# Fitting a minibinder around Arg24 of a flavin reductase-like protein

Arg24 sits on a helix of the target, a flavin reductase like domain-containing protein from Actinomycetes. It offers a partner both a long stem to pack against and a positive tip to pair with. The starting design, a 79-residue minibinder, used both, laying its Ile46 against the arginine and forming a salt bridge through its Asp49.

Target sequence: MSRPDNVGMTLTSRNPTDTSLAMRHVLAGFPTGIAVIAAHLGGRTVGLSANSLVSVSLDPPLVAISFAKTSTSWPLLRRAPRWGISILGEDSSDVLTRMRRPSAERFDGIEMSADGDAAHVVGSLATLTVELAREIEAGDHVLTLLHVLDLDRDDEQLPLVFFGSRTHRLSA

Starting binder sequence: GKIADLSPYGISRDDAESILKEQGLEGKVKDVEIRVSKYAQTPESIFFDMDMDLEEAKKRLKELKIEAILNALKDLGLI

Predicted starting complex, target first:
């Protein structure tokens, strides 16, 4: 005999906390890269790491990143005229470890380069320089559309992969 | 028998047993089949999404797991 109907996930009947936990677990099955988003603001580097970078448009050239409304970095990034996006290579797991620190120390000891106010992690697999084009309210997040002003990629690097709530090397 | 299906939440067997013990609820689930995930969610999913440091992400993830377990037991009428 089949089990009761509520095996699996029906989001319309669950409280927001359970939904959040299930969303994170299920979506962790979709592999992503890891990016560092950073800018110089008021003489310091501000930003965060994220796995929500997605391509949106080729003409105009747009990417998107979502930020939780509770993010302490989003209000600061929003004030910067340009952002650096650094896609991490598989040898940069130490950068990610440092990004787990509180925001005030997050960039200490990470080698950064600048493109105006945009800040990039030196040695990244790829870099983009972007400016905020549009903010879209999306539930408990803000989806940002970002005009790509410049980009580059190191074709010799392999990515740091996020899958199953863990990081992986593609070559493993 | 009653089934508490925690598998969508990334709650492992170890997570569930530890939390049930901490909450004093082992007796409430004596005759309950508890389904779990093979692998636990880790704090990385929290801090990428919510921009938290590692310690805050650990705390928040544990709170979410506790709440999901308690809700599952409430849905079964056990608490």
């Amino acid at each position: 005999m089949s089990r009761p109907d509520n095996v699996g996930m029906t989001l319309t009947s669950r409280n927001p906390t359970d939904t959040s936990l299930a969303m994170r677990h299920v979506l962790a099955g979709f592999p992503t890269g890891i990016a560092v988003i950073a800018a110089h603001l008021g003489g310091r580097t501000v930003g965060l790491s994220a796995n929500s970078l997605v391509s949106v448009s080729l003409d105009p050239p747009l990417v998107a990143i979502s930020f939780a409304k509770t993010s302490t970095s989003w209000p600061l990034l929003r004030r910067a005229p340009r952002w650096g996006i650094s896609i991490l290579g598989e040898d940069s797991s130490d950068v990610l470890t440092r990004m787990r620190r509180p925001s005030a120390e997050r960039f200490d000891g990470i080698e950064m380069s600048a493109d105006g106010d945009a800040a990039h992690v030196v040695g990244s697999l790829a870099t983009l320089t972007v400016e905020l084009a549009r903010e879209i309210e999306a539930g408990d997040h803000v989806l940002t559309l970002l005009h790509v002003l410049d980009l580059d990629r190191d074709d010799e690097q392999l990515p740091l992969v996020f899958f199953g709530s863990r990081t992986h090397r593609l070559s493993a | 028998g009653k089934i508490a299906d925690l598998s969508p939440y990334g709650i492992s067997r170890d997570d569930a047993e530890s939390i049930l013990k901490e909450q004093g609820l082992e007796g409430k689930v004596k005759d309950v089949e508890i389904r779990v995930s093979k692998y636990a969610q880790t704090p990385e999913s929290i801090f990428f999404d919510m921009d938290m440091d590692l310690e805050e992400a650990k705390k928040r993830l544990k709170e979410l797991k506790i709440e999901a377990i308690l809700n599952a037991l409430k849905d079964l009428g056990l608490i």

At each step, a script chose mutations and applied them to the best design so far. All structures and binding effects here were computed rather than measured, and they may be mistaken.

## Step 1: D5V and I46D

The binder's Asp5, on strand 1, grazed the target's Val7, while Ile46, on helix 3, rested against target Arg24. With D5V and I46D introduced, the predicted verdict was weaker binding, and the starting design stayed.

The variant had no reliable bound structure. An aspartate near an arginine sounds attractive, but losing the isoleucine's packing may have mattered more.

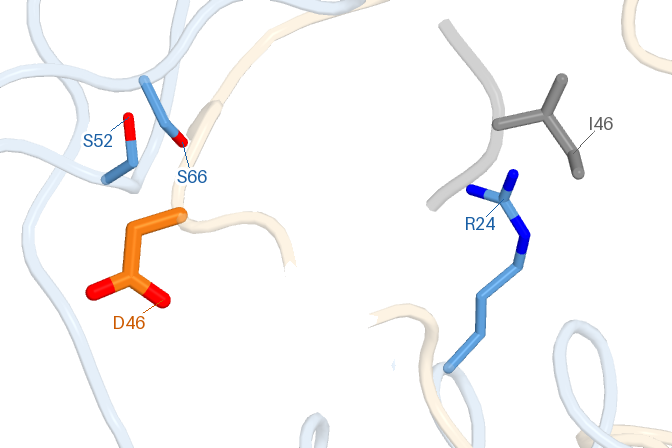
I46D near the target's Arg24, Ser52 and Ser66, with the old side chain in gray, the new one in orange and target residues in blue. The close-ups each come from a single predicted structure, whose polar contacts are dashed; some don't hold up in repeat predictions, and the text doesn't count them.

## Step 2: G10L and A40T

The binder's loop residues Gly10 and Ala40 lightly touched the target's His25 and Arg166, respectively. Once G10L and A40T were made, the modelled interaction was severely undermined, and both were dropped.

No trustworthy complex emerged to show why. Glycine allows backbone turns that leucine resists, so a distorted loop is one possibility.

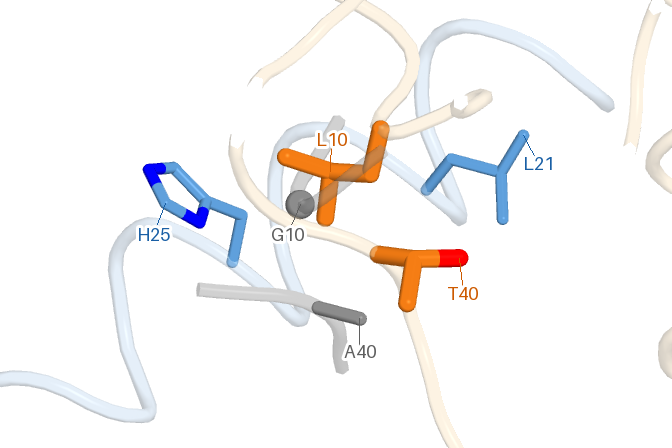
G10L and A40T, shown with the target's Leu21 and His25.

## Step 3: Y9H, S37T and E44L

In the binder's loops, Tyr9 lay across the target's Met9, Asp18, Leu21 and Ala22, and Ser37 brushed target His25. Glu44, on helix 3, touched target Phe162 and formed a salt bridge with target Arg100. The Y9H, S37T and E44L variant's predicted affinity seemed lower, so it was set aside.

Its placement was uncertain. Leucine cannot form a salt bridge and histidine covers less surface than tyrosine, so either could have contributed.

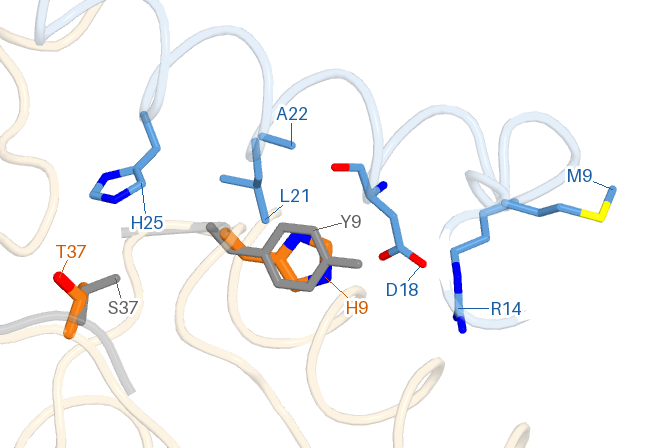
Y9H and S37T beside the target's Met9, Asp18, Leu21, Ala22 and His25.

## Step 4: G10D, Q41F and D53E

These mutations all fell in binder loops. Gly10 sat by the target's His25, Gln41 touched target Arg24 and His25 and hydrogen-bonded to the Leu21 backbone, and Asp53 leaned on target Pro102. The variant was expected to bind less avidly than the starting design and was not kept.

Without a dependable model of the complex, the cause remained open.

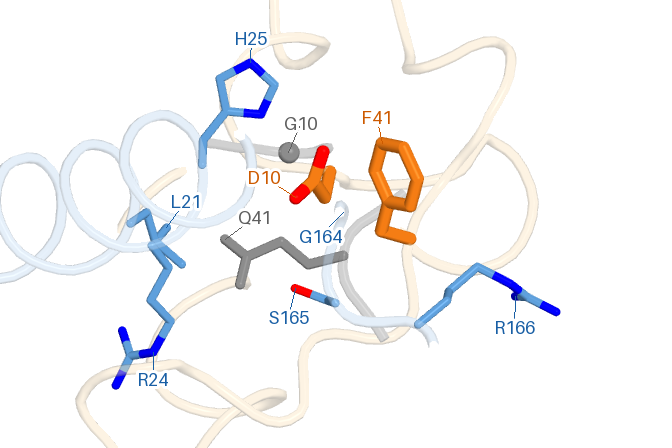
Q41F and G10D with the target's Leu21, Arg24, His25 and Ser165.

## Step 5: F48L and D75R

The binder's Phe48, on helix 3, nestled among the target's Ile34, Ser49, Asn51, Leu96 and Phe162. Asp75, on helix 4, had no lasting partner. The F48L and D75R form was predicted to perform far better, and it became the best design so far.

Binder Leu48 occupied the same pocket, losing target Leu96 and gaining Ala50. Arg75 formed a salt bridge with target Asp18, despite the target's positive Arg14 nearby, and the binder's Ala40 and Thr42 gained hydrogen bonds to target Arg166 and Ser165. A better pocket fit and the new charge pair are both plausible causes, and neither was tested alone.

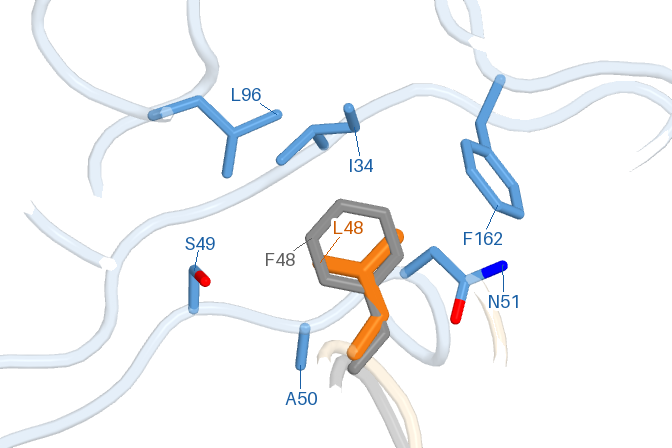
F48L among the target's Ile34, Ser49, Ala50, Asn51, Leu96 and Phe162.

## Step 6: I46K and D53T

The binder's Ile46 still lay against target Arg24, and its Asp53 against target Pro102. Introduced into the best design so far, I46K and D53T produced a large computed loss in binding and were discarded.

Thr53 kept the proline contact, but Lys46 only skimmed Arg24 and its surroundings, and backbone hydrogen bonds to target Ser165 and Arg166 disappeared. Together with step 1, this suggests that position 46 prefers a nonpolar side chain to either charge.

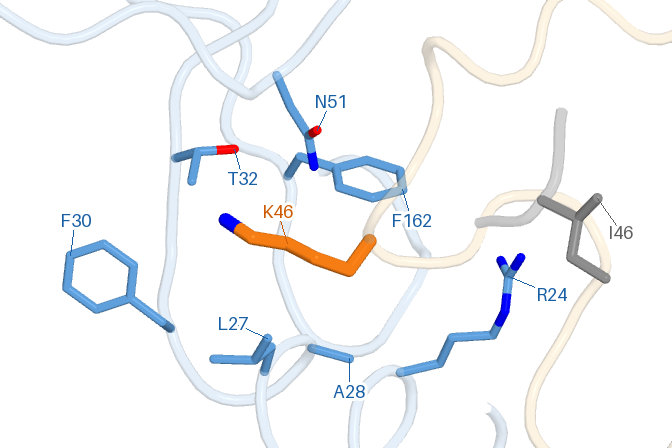
I46K near the target's Arg24, Leu27, Ala28 and Phe162.

## Step 7: Q41V and F47I

The binder's Gln41 reached the backbone of target Leu21, while Phe47, on helix 3, spread over target Leu96, Met99 and Arg100. With Q41V and F47I in place, the predicted verdict was improvement, and both were carried forward.

Val41 gave up the hydrogen bond but stayed against target Arg24 and His25, and Ile47 retained only Arg100. Meanwhile, binder Glu44 reached target Leu96, and binder Ser45 gained a hydrogen bond to Arg24. The smaller side chains may have let helix 3 settle more comfortably.

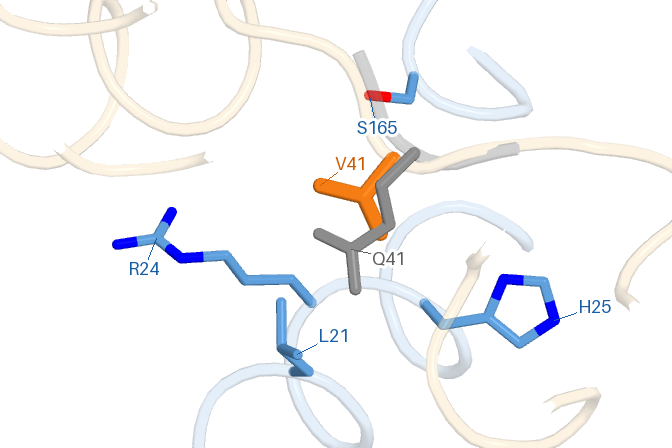
Q41V beside the target's Leu21, Arg24, His25 and Ser165.

## Step 8: S45L and L64T

Ser45, on the binder's helix 3, hydrogen-bonded to target Arg24, and Leu64, on helix 4, covered target Thr17 and Leu21. Once S45L and L64T were made, the modelled interaction was essentially preserved, and the step 7 design stayed.

Leu45 packed against the target's Arg24, Phe162 and Ser165, while Thr64 kept the old partners. The new packing perhaps offset the lost hydrogen bonds and lost contacts with target Arg166.

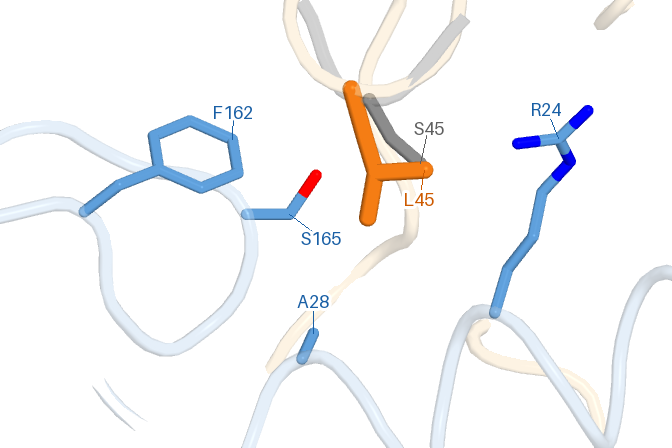
S45L among the target's Arg24, Ala28, Phe162 and Ser165.

## Step 9: I47K and R75Q

The binder's Ile47 rested on target Arg100, and its Arg75 paired with target Asp18. The I47K and R75Q variant's computed affinity appeared much lower, and it was rejected.

Lys47 still touched Arg100 but brought a positive charge close to target Arg106. Gln75 lost the salt bridge, and hydrogen bonds to target Ser165 and Arg166 also went. Adding a repulsion while removing an attraction probably hurt.

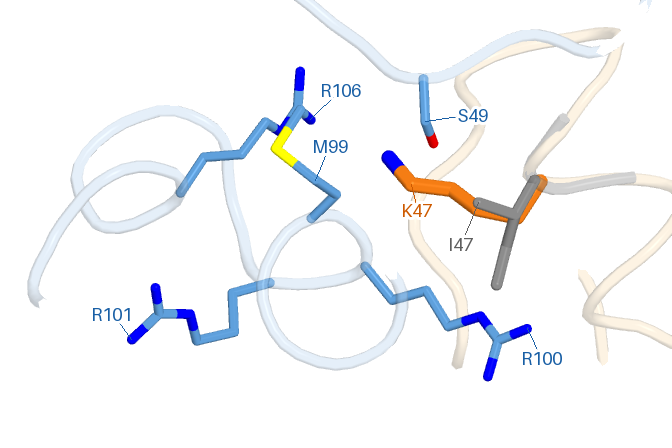
I47K near the target's Met99, Arg100, Arg101 and Arg106.

## Step 10: S37A and L64E

The binder's Ser37 just reached target His25, while Leu64 lay on target Thr17 and Leu21. The S37A and L64E variant was expected to bind about as well as the best design so far, which it did not replace.

Both new residues kept those contacts. Glutamate has a carbon stem behind its charge, which may be all the packing that position 64 needs.

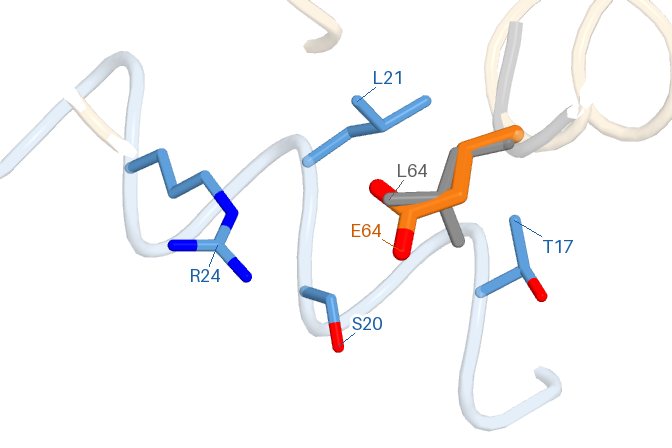
L64E beside the target's Thr17, Ser20, Leu21 and Arg24.

## Step 11: S37G and K65A

The binder's Ser37 and its helix 4 residue Lys65 made only glancing contact with target His25 and Leu21, respectively. The S37G and K65A form was predicted to perform worse and was dropped.

Ala65 still grazed Leu21, but Gly37 had no steady partner, and binder Ala40 and Thr42 let go of target Arg166. Glycine may have loosened the loop that positions them.

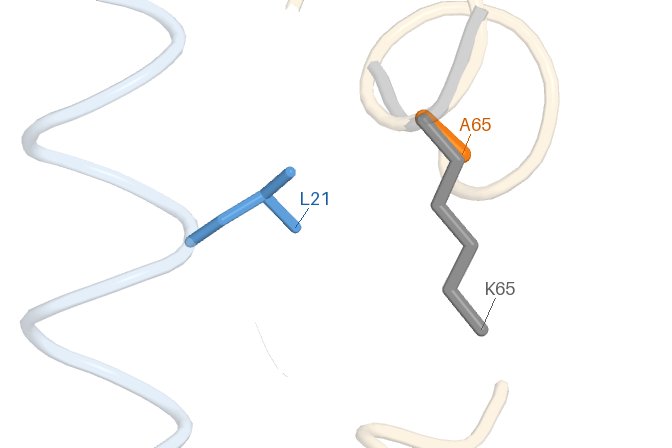
K65A next to the target's Leu21.

## Step 12: M50P and L64A

Met50, on the binder's helix 3, touched target Ala68, and Leu64 met target Thr17 and Leu21. Introducing M50P and L64A produced a steep loss in predicted binding, so neither was kept.

No convincing bound arrangement was found. Proline lacks the backbone hydrogen that helices rely on, so it may have disturbed this contact-rich segment, though a cost from Ala64 cannot be excluded.

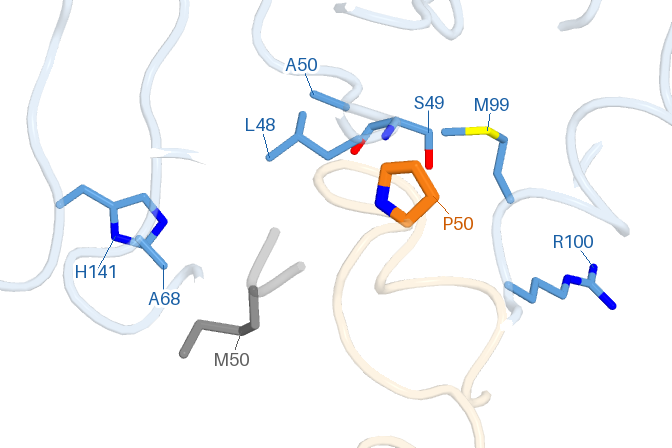
M50P near the target's Leu48, Ala68, Met99 and His141.

## Step 13: D51Q, L64N and N71K

The binder's loop residue Asp51 hydrogen-bonded to the target's Ser71, Thr72 and Ser73 and formed a salt bridge with its Arg106. On helix 4, Leu64 touched target Thr17 and Leu21, and Asn71 hydrogen-bonded to target Asp18. With D51Q, L64N and N71K introduced, the computed verdict was severe impairment, and the step 7 design remained.

Gln51 traded that whole network for a hydrogen bond to the backbone of target Ala68. Lys71 left Asp18 for target Asn15, while Asn64 kept its neighbors. The loss of a short, charged side chain suited to hydroxyl and backbone donors is a likely contributor.

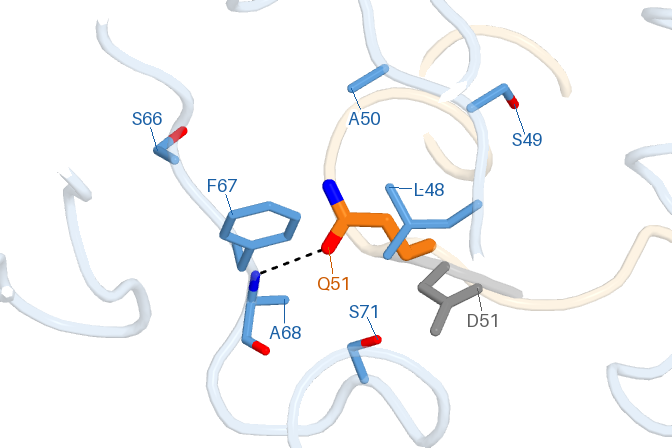
D51Q among the target's Leu48, Ala68 and Ser71.

## Step 14: S45D, L64E and A68V

The binder's Ser45 hydrogen-bonded to target Arg24. On helix 4, Leu64 rested on target Thr17 and Leu21, while Ala68 scarcely reached those residues and target Asp18. Once S45D, L64E and A68V were made, the predicted interaction was strengthened, giving a new best design so far.

Val68 now packed against Thr17, Asp18 and Leu21. Asp45 met target Phe162 and hydrogen-bonded to target Ser165, although binder Thr42 lost some contacts in that area. Glu64 kept the old contacts and had seemed neutral in step 10, so the gain more plausibly came from valine filling a gap, from Asp45, or from both.

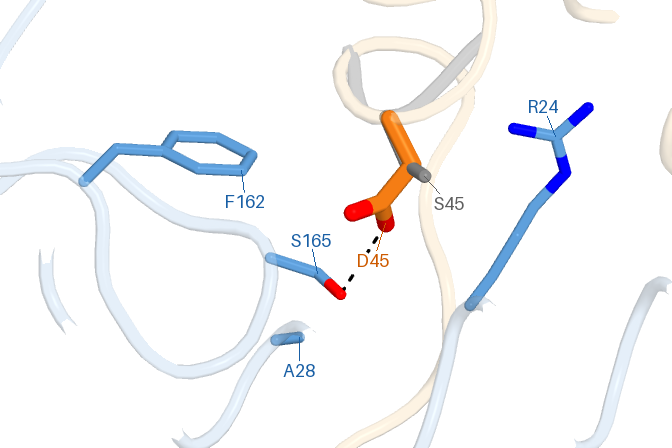
S45D with the target's Arg24, Ala28, Phe162 and Ser165.

## Step 15: S12T and D49S

The binder's loop residue Ser12 had no regular target contact. Asp49, on helix 3, formed a salt bridge with target Arg24 and hydrogen bonds with target His141. The S12T and D49S variant's modelled affinity seemed about the same, and the step 14 design stayed.

Thr12 remained unengaged, while Ser49 hydrogen-bonded to Arg24 and kept its backbone bond to His141. Binder Asp45 took over the salt bridge with Arg24, which may have covered for the missing charge.

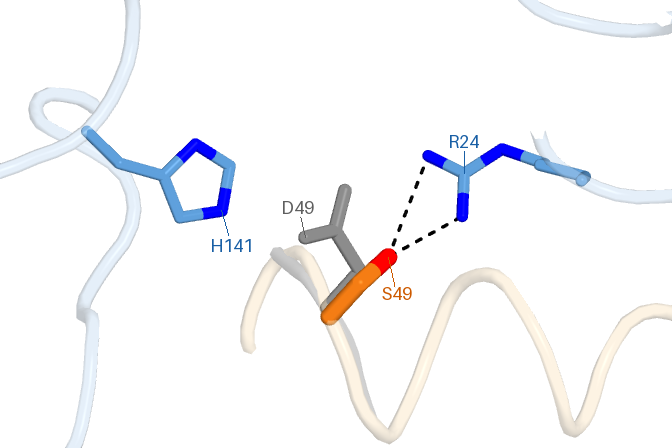
D49S beside the target's Arg24 and His141.

## Step 16: V41D, E44N and V68A

The binder's Val41 lay against target Arg24 and His25, Glu44 paired with target Arg100, and Val68 covered target Thr17, Asp18 and Leu21. The V41D, E44N and V68A variant was expected to bind far less avidly and was discarded.

Asp41 hydrogen-bonded to His25 but left Arg24, Asn44 offered Arg100 only a hydrogen bond, and Ala68 hardly reached the target. Binder Asp49 also lost its salt bridge to Arg24. These losses probably added up.

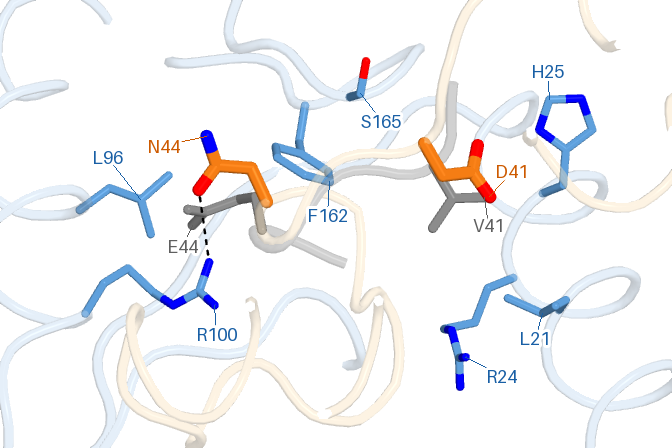
E44N and V41D with the target's Arg24, His25, Arg100 and Phe162.

## Step 17: V36T and S37A

In a binder loop, Val36 had no steady target partner, and Ser37 brushed target His25. The V36T and S37A form was predicted to perform on a par with the best design so far and was not adopted.

Neither position changed its contacts, although binder Tyr9 slipped off target Leu21. Such modest changes at the rim apparently mattered little.

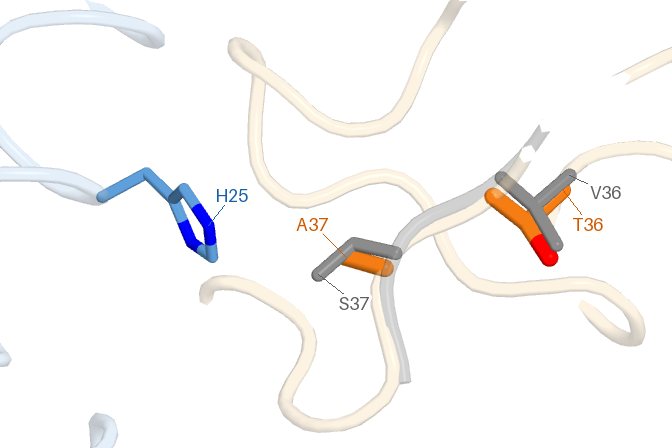
S37A and V36T near the target's His25.

## Step 18: S37L, E44V and D53L

The binder's Ser37 bordered target His25, Glu44 bridged to target Arg100, and Asp53 rested on target Arg101 and Pro102. Introduced together, S37L, E44V and D53L produced a large predicted loss in binding and were rejected.

The variant could not be placed reliably. Removing acids that faced an arginine-rich surface is a reasonable suspect, in keeping with the other replacements of Glu44.

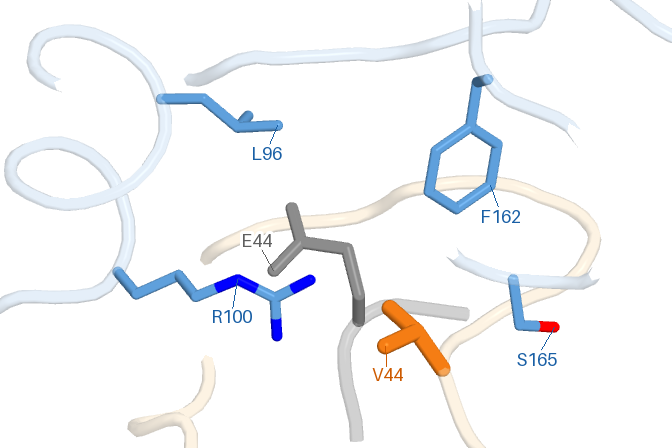
E44V among the target's Leu96, Arg100, Phe162 and Ser165.

## The final design

The best design overall came from step 14 and was predicted to bind far better than the start. It carried Q41V, S45D, F47I, F48L, L64E, A68V and D75R.

Final binder sequence: GKIADLSPYGISRDDAESILKEQGLEGKVKDVEIRVSKYAVTPEDIILDMDMDLEEAKKRLKEEKIEVILNALKRLGLI

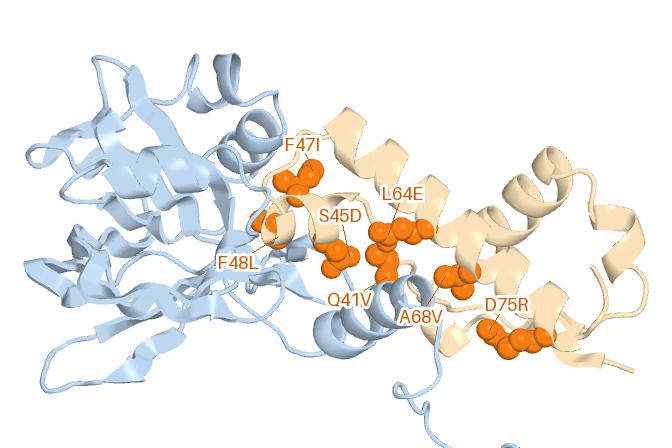
The final complex, with the target in pale blue, the binder in pale orange and the side chains that differ from the start as orange spheres.

## What this target wants from a binder

Because mutations always came in groups, preferences at single positions are inferences. The predictions favored acids facing the target's arginines: Glu44 for Arg100, Asp51 for Arg106 and the Ser71 to Ser73 stretch, and an aspartate at 49 or 45 for Arg24. Among those charges, they favored aliphatic binder residues, with Val41 and Ile46 against target Arg24, Ile47 against target Arg100, and Leu48 in the pocket by target Phe162.

On the binder's helix 4, the favored arrangement put Val68 against the target's Thr17 to Leu21 surface, with Asn71 and Arg75 engaging target Asp18. Position 64 accepted leucine, threonine or glutamate.

The predictions disfavored designs that put a charge at binder position 46 or lysine at 47, removed the acid at 44 or 51, or risked changing the backbone by replacing Gly10, adding glycine at 37 or placing proline in helix 3.